# Fitting an antibody to a Wolbachia tetratricopeptide repeat protein

The surface our antibody Fv covers is mostly helical, with hydrophobic patches, scattered charges and a loop near the C-terminus. It belongs to a tetratricopeptide repeat protein from an unclassified Wolbachia.

Target sequence: MFERVSPVFEKHYGSGHIQVAKLLVSHGGTHGDLGDHKEKKELLEQAFPIFEEHYGPDHPEVAKLLADLCEVYGTLGDHKKQQESFARAVSIFKEHQSPNHF

Starting antibody: VH: EVQLVESGGGVVQPGGSLRLSCAASGFFLPLRNAHWVRQAPGKGLEWVSVIDPYELDLYYADSVKGRFSISRDDSKNSLYLQMNSLRTEDTALYYCAKETSRRGYYDDYQAHYFDVWGQGTTVTVSS VL: QSVLTQPPSASGTPGQRVTISCSGSSSNIGRGGVNWYQQLPGTAPKLLIYSNNNRPSGVPDRFSGSKSGTSASLAISGLQSEDEADYYCAALEKGFIWVFGGGTKLTVL

Predicted starting complex, target first:
């Protein structure tokens, strides 16, 4: 069902819209549950630049998507991308721990 | 291989302290909520505590609040439970568990569950 | 002390369909999804069902879940001897706090 909804969302909002990116993330989760890890990776990678543009590169939503990417890269054996995603996600989480920055 | 391995259990007197450790391998523990869950002999599962990636949301079961402290060491990929003022009712097998989510922004996609559990470490509190 | 109520035991014969109930409240099952965990003797719990009715990879399709209002049900069709285990429902209670059912010991006769 959601595969058929994605083209409708793109027509309505445009392919670079955050609502389309959110659908890509949601759809990727469904593929992961079914064992389609390559499809999950591709969907999350498509969503990622839209998340960065919308939220900014250091936003918690970007860190959460990096954590999802980190897990899927690990599953697929891409340890370089796994480590890069991990390091960046942890950096964002640590930035948001400090009480003196808000 | 994805694993969680608990250690640090033992026999202590009431009022004593123990520090439990949980080492993760095959994945990076700091990116998700991590939990302690316990099971008293012959009893059911009881949730104990959670720590989130930001370390801003630390929650405890009422039964352990003020006595137990959860923490994480990112460099060792490890979770800890400091248990103070132990009571006989704290006697249990202690599991660490990783929460993961099927992330989604629409109702049908959202889910949270414990996807990886350790085998547990035994704490016995007796005189 | 479980917030979620399960029958303490259930039984069936091989090939039968068995259901295990889980009763909660509006503050837990009524607001969110229900998970089910299987615990074989001497082992850690294993995720069986998440978000009411979803099976993770590797769980046989004879396991199914449902939710109605503040109650949930786990169904096991084609019961097999290896299904003999303890079964726990779980749900979030406001925020990040998890609550478990008291567990149901399933016996295969």

Numbering is sequential along each chain, not by an antibody scheme. Initially, CDR-H1 and CDR-H2 cover target Phe86 and Phe93, while CDR-H3 lies along the helix around target Ser26.

Nothing here is measured: structures are predicted, and each effect reflects a model's rating of the interface. Every step starts from the best design so far, called the reference.

## Step 1: heavy-chain Ala34Met + Pro53Val + Glu55Phe

What happens when CDR-H1 and CDR-H2 become more hydrophobic?

Prediction: The variant scores above the start and becomes the reference.

Heavy-chain Glu55 only grazes target Gln97, whereas Phe55 rests against target Ser98 and makes a backbone hydrogen bond with target His101. Heavy-chain Val53 keeps proline's contact with target Phe93, and position 34 stays off the interface. The added loop contacts may help, but no mutation is tested alone.

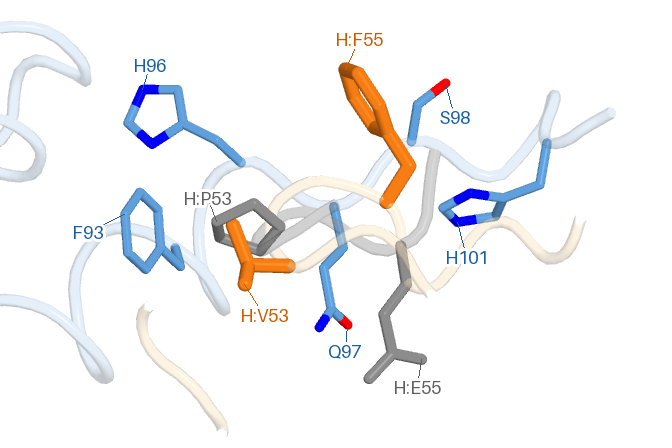
Heavy-chain Glu55Phe and Pro53Val, old side chains gray and new orange, with target Phe93, Ser98 and His101 in blue. Only one of the repeated predictions is pictured each time, with dashes for its possible hydrogen bonds; the discussion ignores those that don't recur across predictions.

## Step 2: heavy-chain Phe28Tyr + Tyr54Asp

Suppose one ring gains a hydroxyl and another becomes an acid?

Prediction: The calculation strongly disfavors the pair.

Heavy-chain Tyr54 lies against target Pro60, Lys64 and Phe93; aspartate holds none of them. The pose shifts, and heavy-chain residue 28 leaves target Cys70 and Gln82 for Val90 and Phe93. Added polarity probably suits this patch poorly.

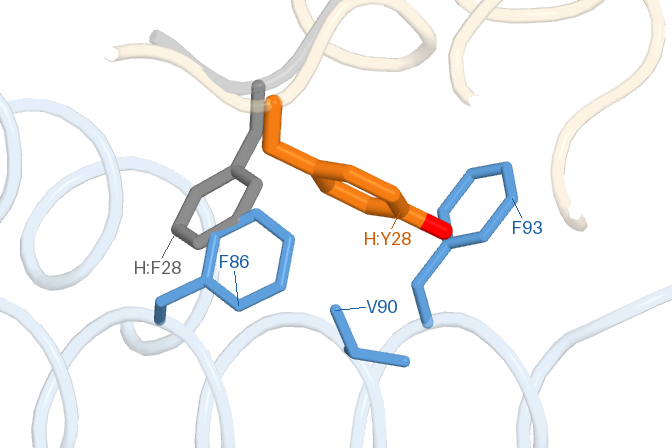
Heavy-chain Phe28Tyr by target Phe86, Val90 and Phe93, with the old binder overlaid on the new pose.

## Step 3: heavy-chain Val53Pro + Phe55Glu + Gly104Arg

What if two starting residues return alongside a new CDR-H3 arginine?

Prediction: Modelled affinity falls sharply.

The antibody adopts a different pose. Heavy-chain positions 53 and 55 lose their partners, and Arg104 lacks glycine's backbone hydrogen bond to target Ser26. Arginine may not fit there, though the reversions could share the blame.

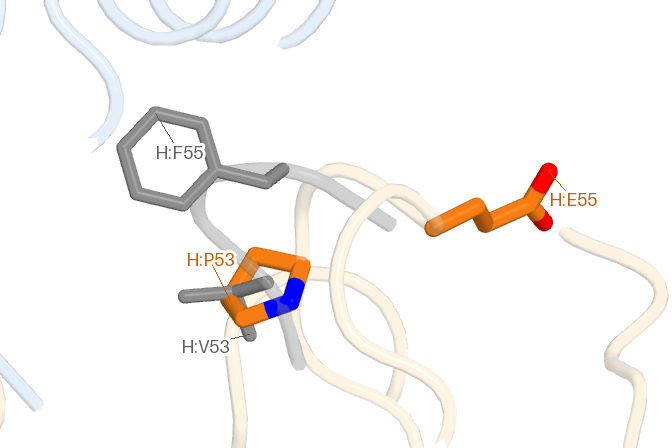
Heavy-chain Phe55Glu and Val53Pro, with the old binder overlaid on the new pose.

## Step 4: heavy-chain Pro30Glu + Leu31Pro + Phe55Trp

How does moving CDR-H1's proline, adding an acid and enlarging a CDR-H2 ring play out?

Prediction: This design is far less likely to bind, by the model.

No reliable pose emerges, so we cannot read new contacts. In the reference, heavy-chain Leu31 nestles among target Ala67, Cys70, Phe86, Ala89 and Phe93. Proline, shorter and more rigid, plausibly cannot fill that space.

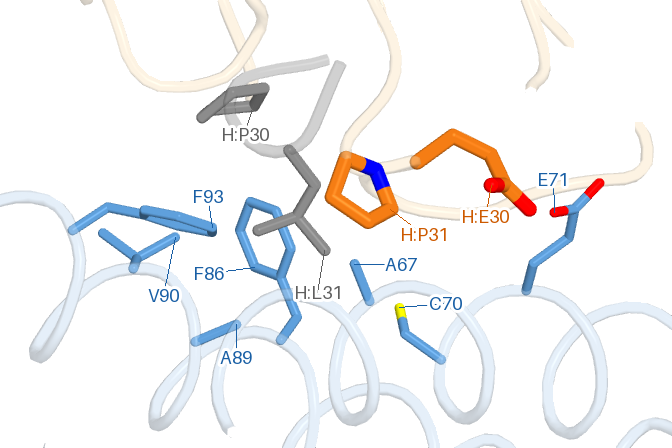
Heavy-chain Leu31Pro and Pro30Glu with target Ala67, Phe86 and Phe93.

## Step 5: heavy-chain Phe55Leu + Thr100Leu + Tyr105Ala

What comes of making these side chains aliphatic?

Prediction: The variant scores below the reference.

Heavy-chain Tyr105 touches target Phe2, Leu23 and Ser26 and hydrogen-bonds to target His27 and Thr30; alanine hardly reaches this surface. Neither new leucine finds a steady partner. Removing the tyrosine is a likely cost.

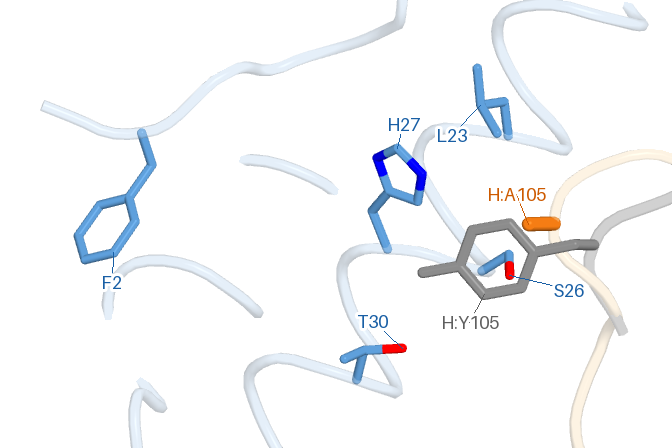
Heavy-chain Tyr105Ala with target Phe2, Leu23, His27 and Thr30.

## Step 6: heavy-chain Tyr59Leu + Arg102Lys

What about trading one base for another while trimming a CDR-H2 side chain?

Prediction: Computed affinity falls steeply.

Heavy-chain Lys102 retains the salt bridge to target Asp33 but loses arginine's contact with target Gly29. Heavy-chain Leu59 newly touches target His101, whose hydrogen bond with heavy-chain Phe55 disappears. These modest changes do not explain so large a drop.

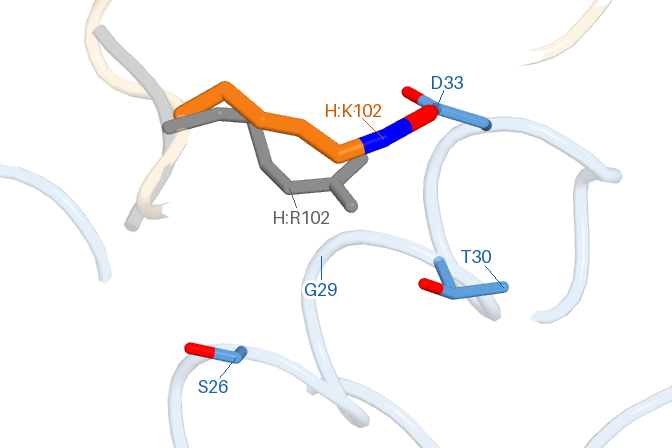
Heavy-chain Arg102Lys with target Gly29 and Asp33.

## Step 7: heavy-chain Leu31Tyr + Leu56Gln

How does the interface respond when two leucines give way to polar-tipped residues?

Prediction: The design scores far below the reference.

The model cannot place it with confidence. Heavy-chain Leu31 normally occupies the hydrophobic patch, and Leu56 leans on target Gln97. Burying a hydroxyl at 31 may be costly, but we cannot separate the mutations.

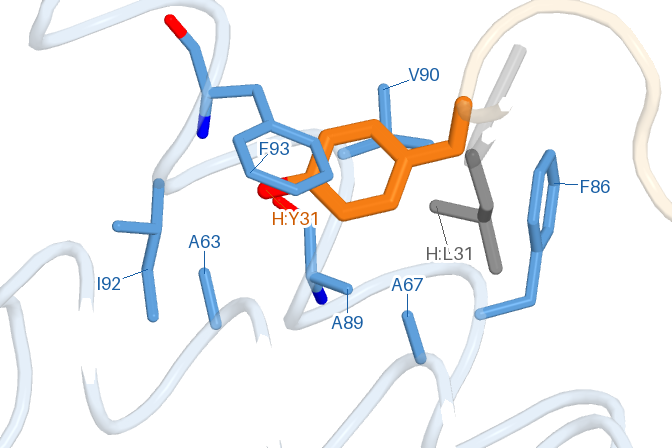
Heavy-chain Leu31Tyr, overlaid on the earlier pose, with target Ala67, Phe86 and Phe93.

## Step 8: heavy-chain Tyr54Gln + Leu56Gln + Asp108Trp

Suppose CDR-H2 takes two amides and CDR-H3 a large ring?

Prediction: Binding is much less likely, by the model.

Neither glutamine holds the target, so the contacts of heavy-chain Tyr54 and Leu56 vanish. Heavy-chain residue 108 exchanges a salt bridge with target Lys22 for contact with target Met1 and Val5. The pose shifts and CDR-H1 loses some packing, which the tryptophan apparently cannot offset.

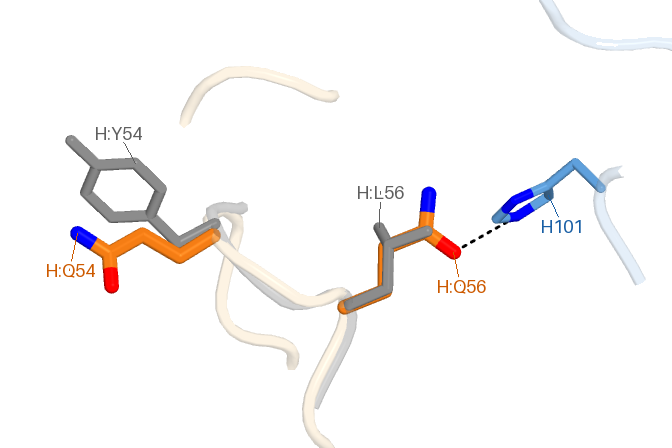
Heavy-chain Tyr54Gln and Leu56Gln by target His101, with the old binder overlaid on the new pose.

## Step 9: heavy-chain Tyr54Trp + light-chain Tyr50Gln

What if one tyrosine grows and another shrinks?

Prediction: The combination is heavily disfavored by the calculation.

Heavy-chain Trp54 keeps target Phe93 but loses Pro60 and Lys64. In the light-chain framework, Gln50 gives up tyrosine's packing and hydrogen bond with target Asp33. Either loss could matter.

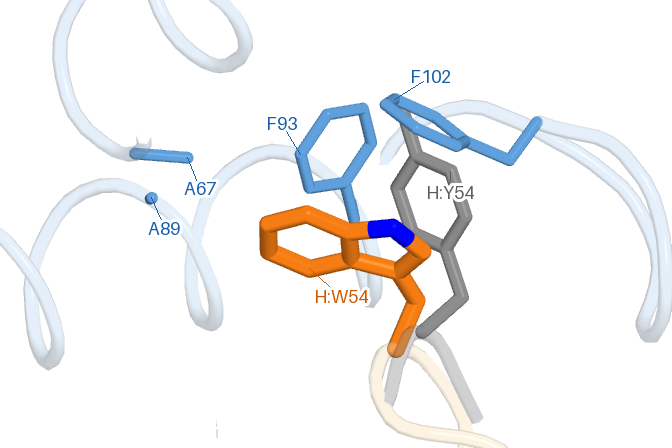
Heavy-chain Tyr54Trp by target Ala67 and Phe93, with the old binder overlaid on the new pose.

## Step 10: heavy-chain Pro30Glu + Arg103Tyr

Where do an acid in CDR-H1 and a ring in CDR-H3 take us?

Prediction: Modelled affinity rises, and this design replaces the step 1 reference.

Heavy-chain Arg103 pairs with target Glu61 but sits beside positively charged target Lys22. Tyrosine hydrogen-bonds to that glutamate, keeps the backbone bond to target Ser26, and settles against target Lys22, Val25 and Phe51. Less repulsion and broader packing plausibly help. Heavy-chain Glu30 may contribute too, adding target Val90 to proline's contact with Phe86.

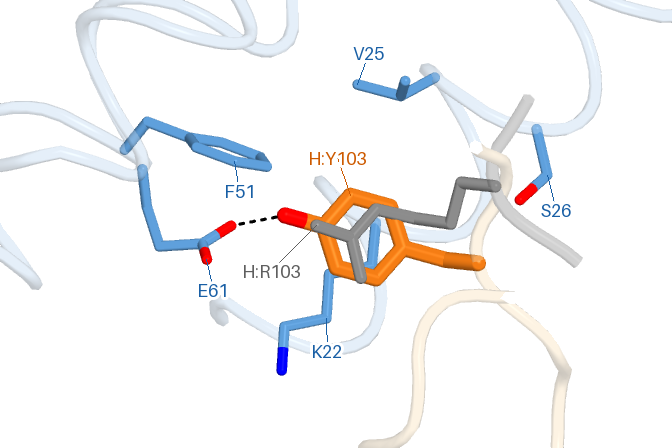
Heavy-chain Arg103Tyr with target Lys22, Val25, Phe51 and Glu61.

## Step 11: heavy-chain Phe28Trp + Leu31Tyr

What does extra bulk in CDR-H1 do?

Prediction: The variant scores below the new reference.

The pose shifts. Heavy-chain residue 28 leaves target Cys70, Gln82 and Phe86 for His79, while heavy-chain residue 31 abandons target Ala67, Ala89, Val90 and Phe93 for Gln82 and Gln83. The loop seems displaced toward more polar ground.

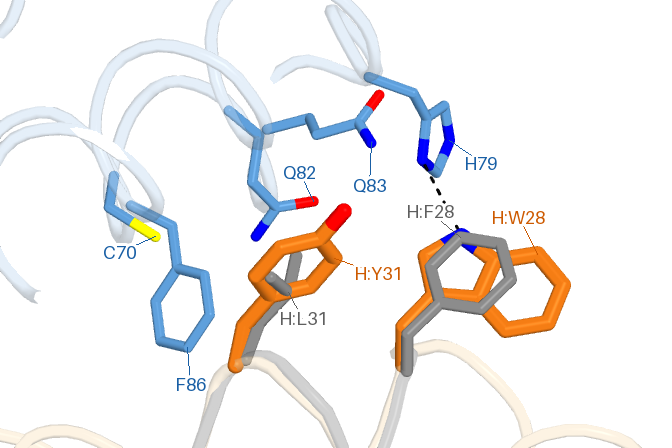
Heavy-chain Leu31Tyr and Phe28Trp by target His79, Gln82 and Phe86, with the old binder overlaid on the new pose.

## Step 12: heavy-chain Leu31Phe + Phe55Thr

And with phenylalanine at 31 and a small polar residue at 55?

Prediction: The design scores about level with the reference, which stays.

Heavy-chain Phe31 keeps leucine's partners except target Cys70, suggesting that tyrosine's difficulty lies more in its hydroxyl than its ring. Heavy-chain Thr55 drops the backbone bond to target His101, with no evident net cost.

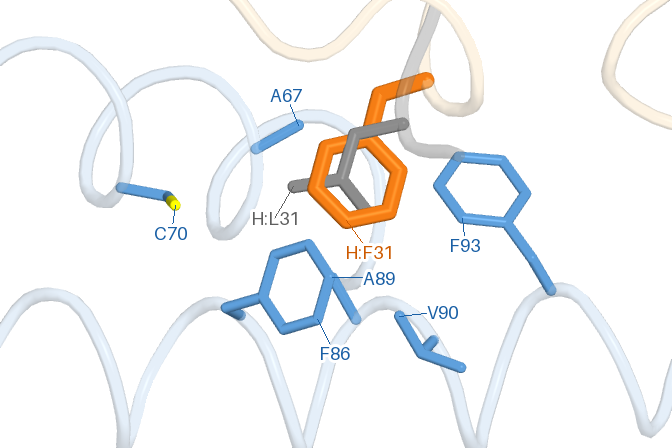
Heavy-chain Leu31Phe with target Ala67, Phe86, Val90 and Phe93.

## Step 13: heavy-chain Phe55Arg + Asp108Gly

What follows from adding a positive charge and removing a negative one?

Prediction: The calculation favors this pair, which is carried forward as the reference.

Heavy-chain Arg55 has no steady partner, losing the bond to target His101. Heavy-chain Gly108 loses aspartate's hydrogen bond to target Gln19. Although heavy-chain Arg102 gains contact with target Ser26, the contacts do not readily explain the improvement.

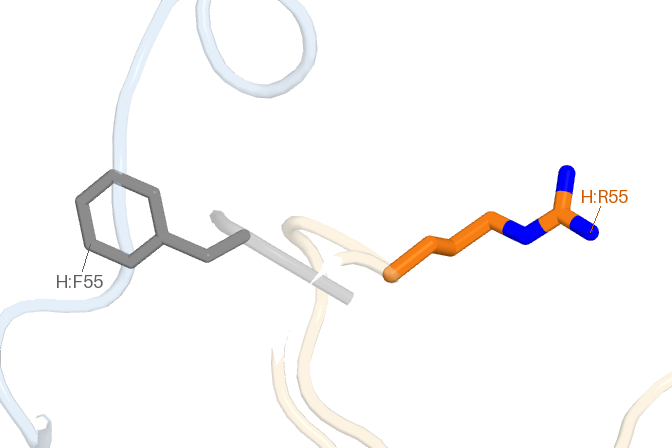
Heavy-chain Phe55Arg, with the old binder overlaid on the new pose.

## Step 14: heavy-chain Val53Met + heavy-chain Arg102Ile + light-chain Gly95Tyr

How does more nonpolar surface across three loops fare?

Prediction: Expected affinity falls a long way.

Heavy-chain Ile102 cannot form arginine's salt bridge with target Asp33 and only brushes target Ser26. Heavy-chain Met53 still meets target Phe93, while light-chain Tyr95 finds no lasting partner. The missing charge pair is a reasonable suspect.

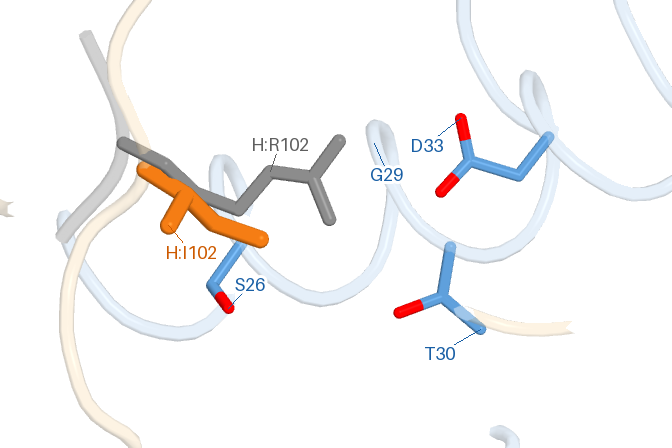
Heavy-chain Arg102Ile with target Ser26, Gly29 and Asp33.

## Step 15: heavy-chain Val53Ile + light-chain Gly95Arg

What of one more carbon in CDR-H2 and an arginine in CDR-L3?

Prediction: By the model, this variant is less likely to bind.

Heavy-chain Ile53 touches target Phe93 as valine does, but its neighbors Asp52 and Tyr54 lose their hold on target Ser98. Light-chain Arg95 lacks even glycine's glancing contact with target Asn100. Either mutation might disturb the fit against this target loop indirectly.

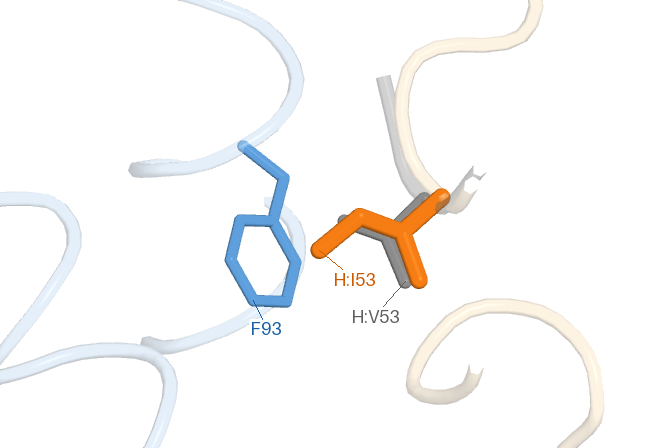
Heavy-chain Val53Ile with target Phe93.

## Step 16: heavy-chain Tyr59Lys + light-chain Ser57Thr + light-chain Phe96Leu

What do these mutations around the interface's edge bring?

Prediction: Computed affinity is essentially unchanged, and the reference stands.

Light-chain Thr57 stays against target Asp33 and Leu34 without serine's backbone hydrogen bond. Light-chain Leu96 lets go of target Asn100, and heavy-chain Lys59 loses tyrosine's faint loop contacts. These interactions appear to count for little together.

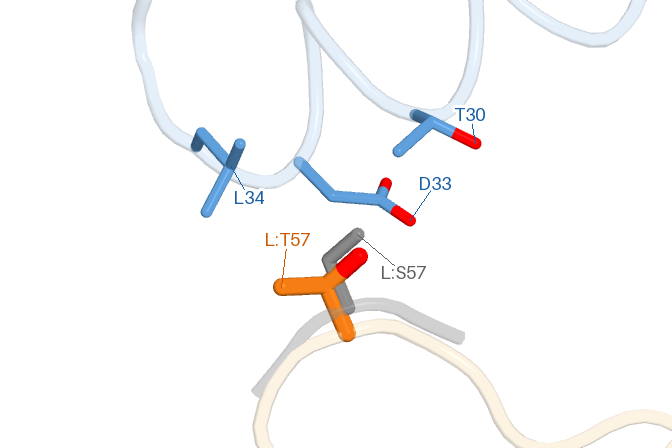
Light-chain Ser57Thr with target Thr30, Asp33 and Leu34.

## The resulting design and the target's preferences

The best design comes from step 13 and scores far above the start. It carries heavy-chain Pro30Glu + Ala34Met + Pro53Val + Glu55Arg + Arg103Tyr + Asp108Gly.

Final antibody: VH: EVQLVESGGGVVQPGGSLRLSCAASGFFLELRNMHWVRQAPGKGLEWVSVIDVYRLDLYYADSVKGRFSISRDDSKNSLYLQMNSLRTEDTALYYCAKETSRYGYYDGYQAHYFDVWGQGTTVTVSS VL: QSVLTQPPSASGTPGQRVTISCSGSSSNIGRGGVNWYQQLPGTAPKLLIYSNNNRPSGVPDRFSGSKSGTSASLAISGLQSEDEADYYCAALEKGFIWVFGGGTKLTVL

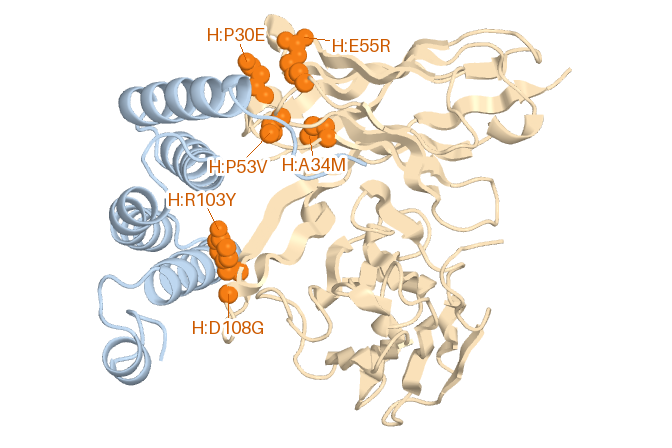
The final complex, target pale blue and antibody pale orange, with side chains that differ from the start as orange spheres.

The predictions favor nonpolar cover for the patch around target Phe86 and Phe93: heavy-chain Phe28, leucine or phenylalanine at 31, Val53 and the ring of Tyr54. Alongside, heavy-chain Arg32 pairs with target Asp68 and Glu71, and heavy-chain Lys98 also meets that glutamate.

In CDR-H3, they favor Arg102 facing target Asp33, an uncharged Tyr103 beside target Lys22 and Glu61, and Tyr105 against target Phe2 and Leu23. Heavy-chain position 55 accepts varied chemistry.

Because mutations come in groups, the cautions are inferences. The favored designs avoid proline or tyrosine at heavy-chain 31, replacements for heavy-chain Phe28, Tyr54 or Arg102, a bulky residue at heavy-chain 104, and loss of the ring at heavy-chain 105.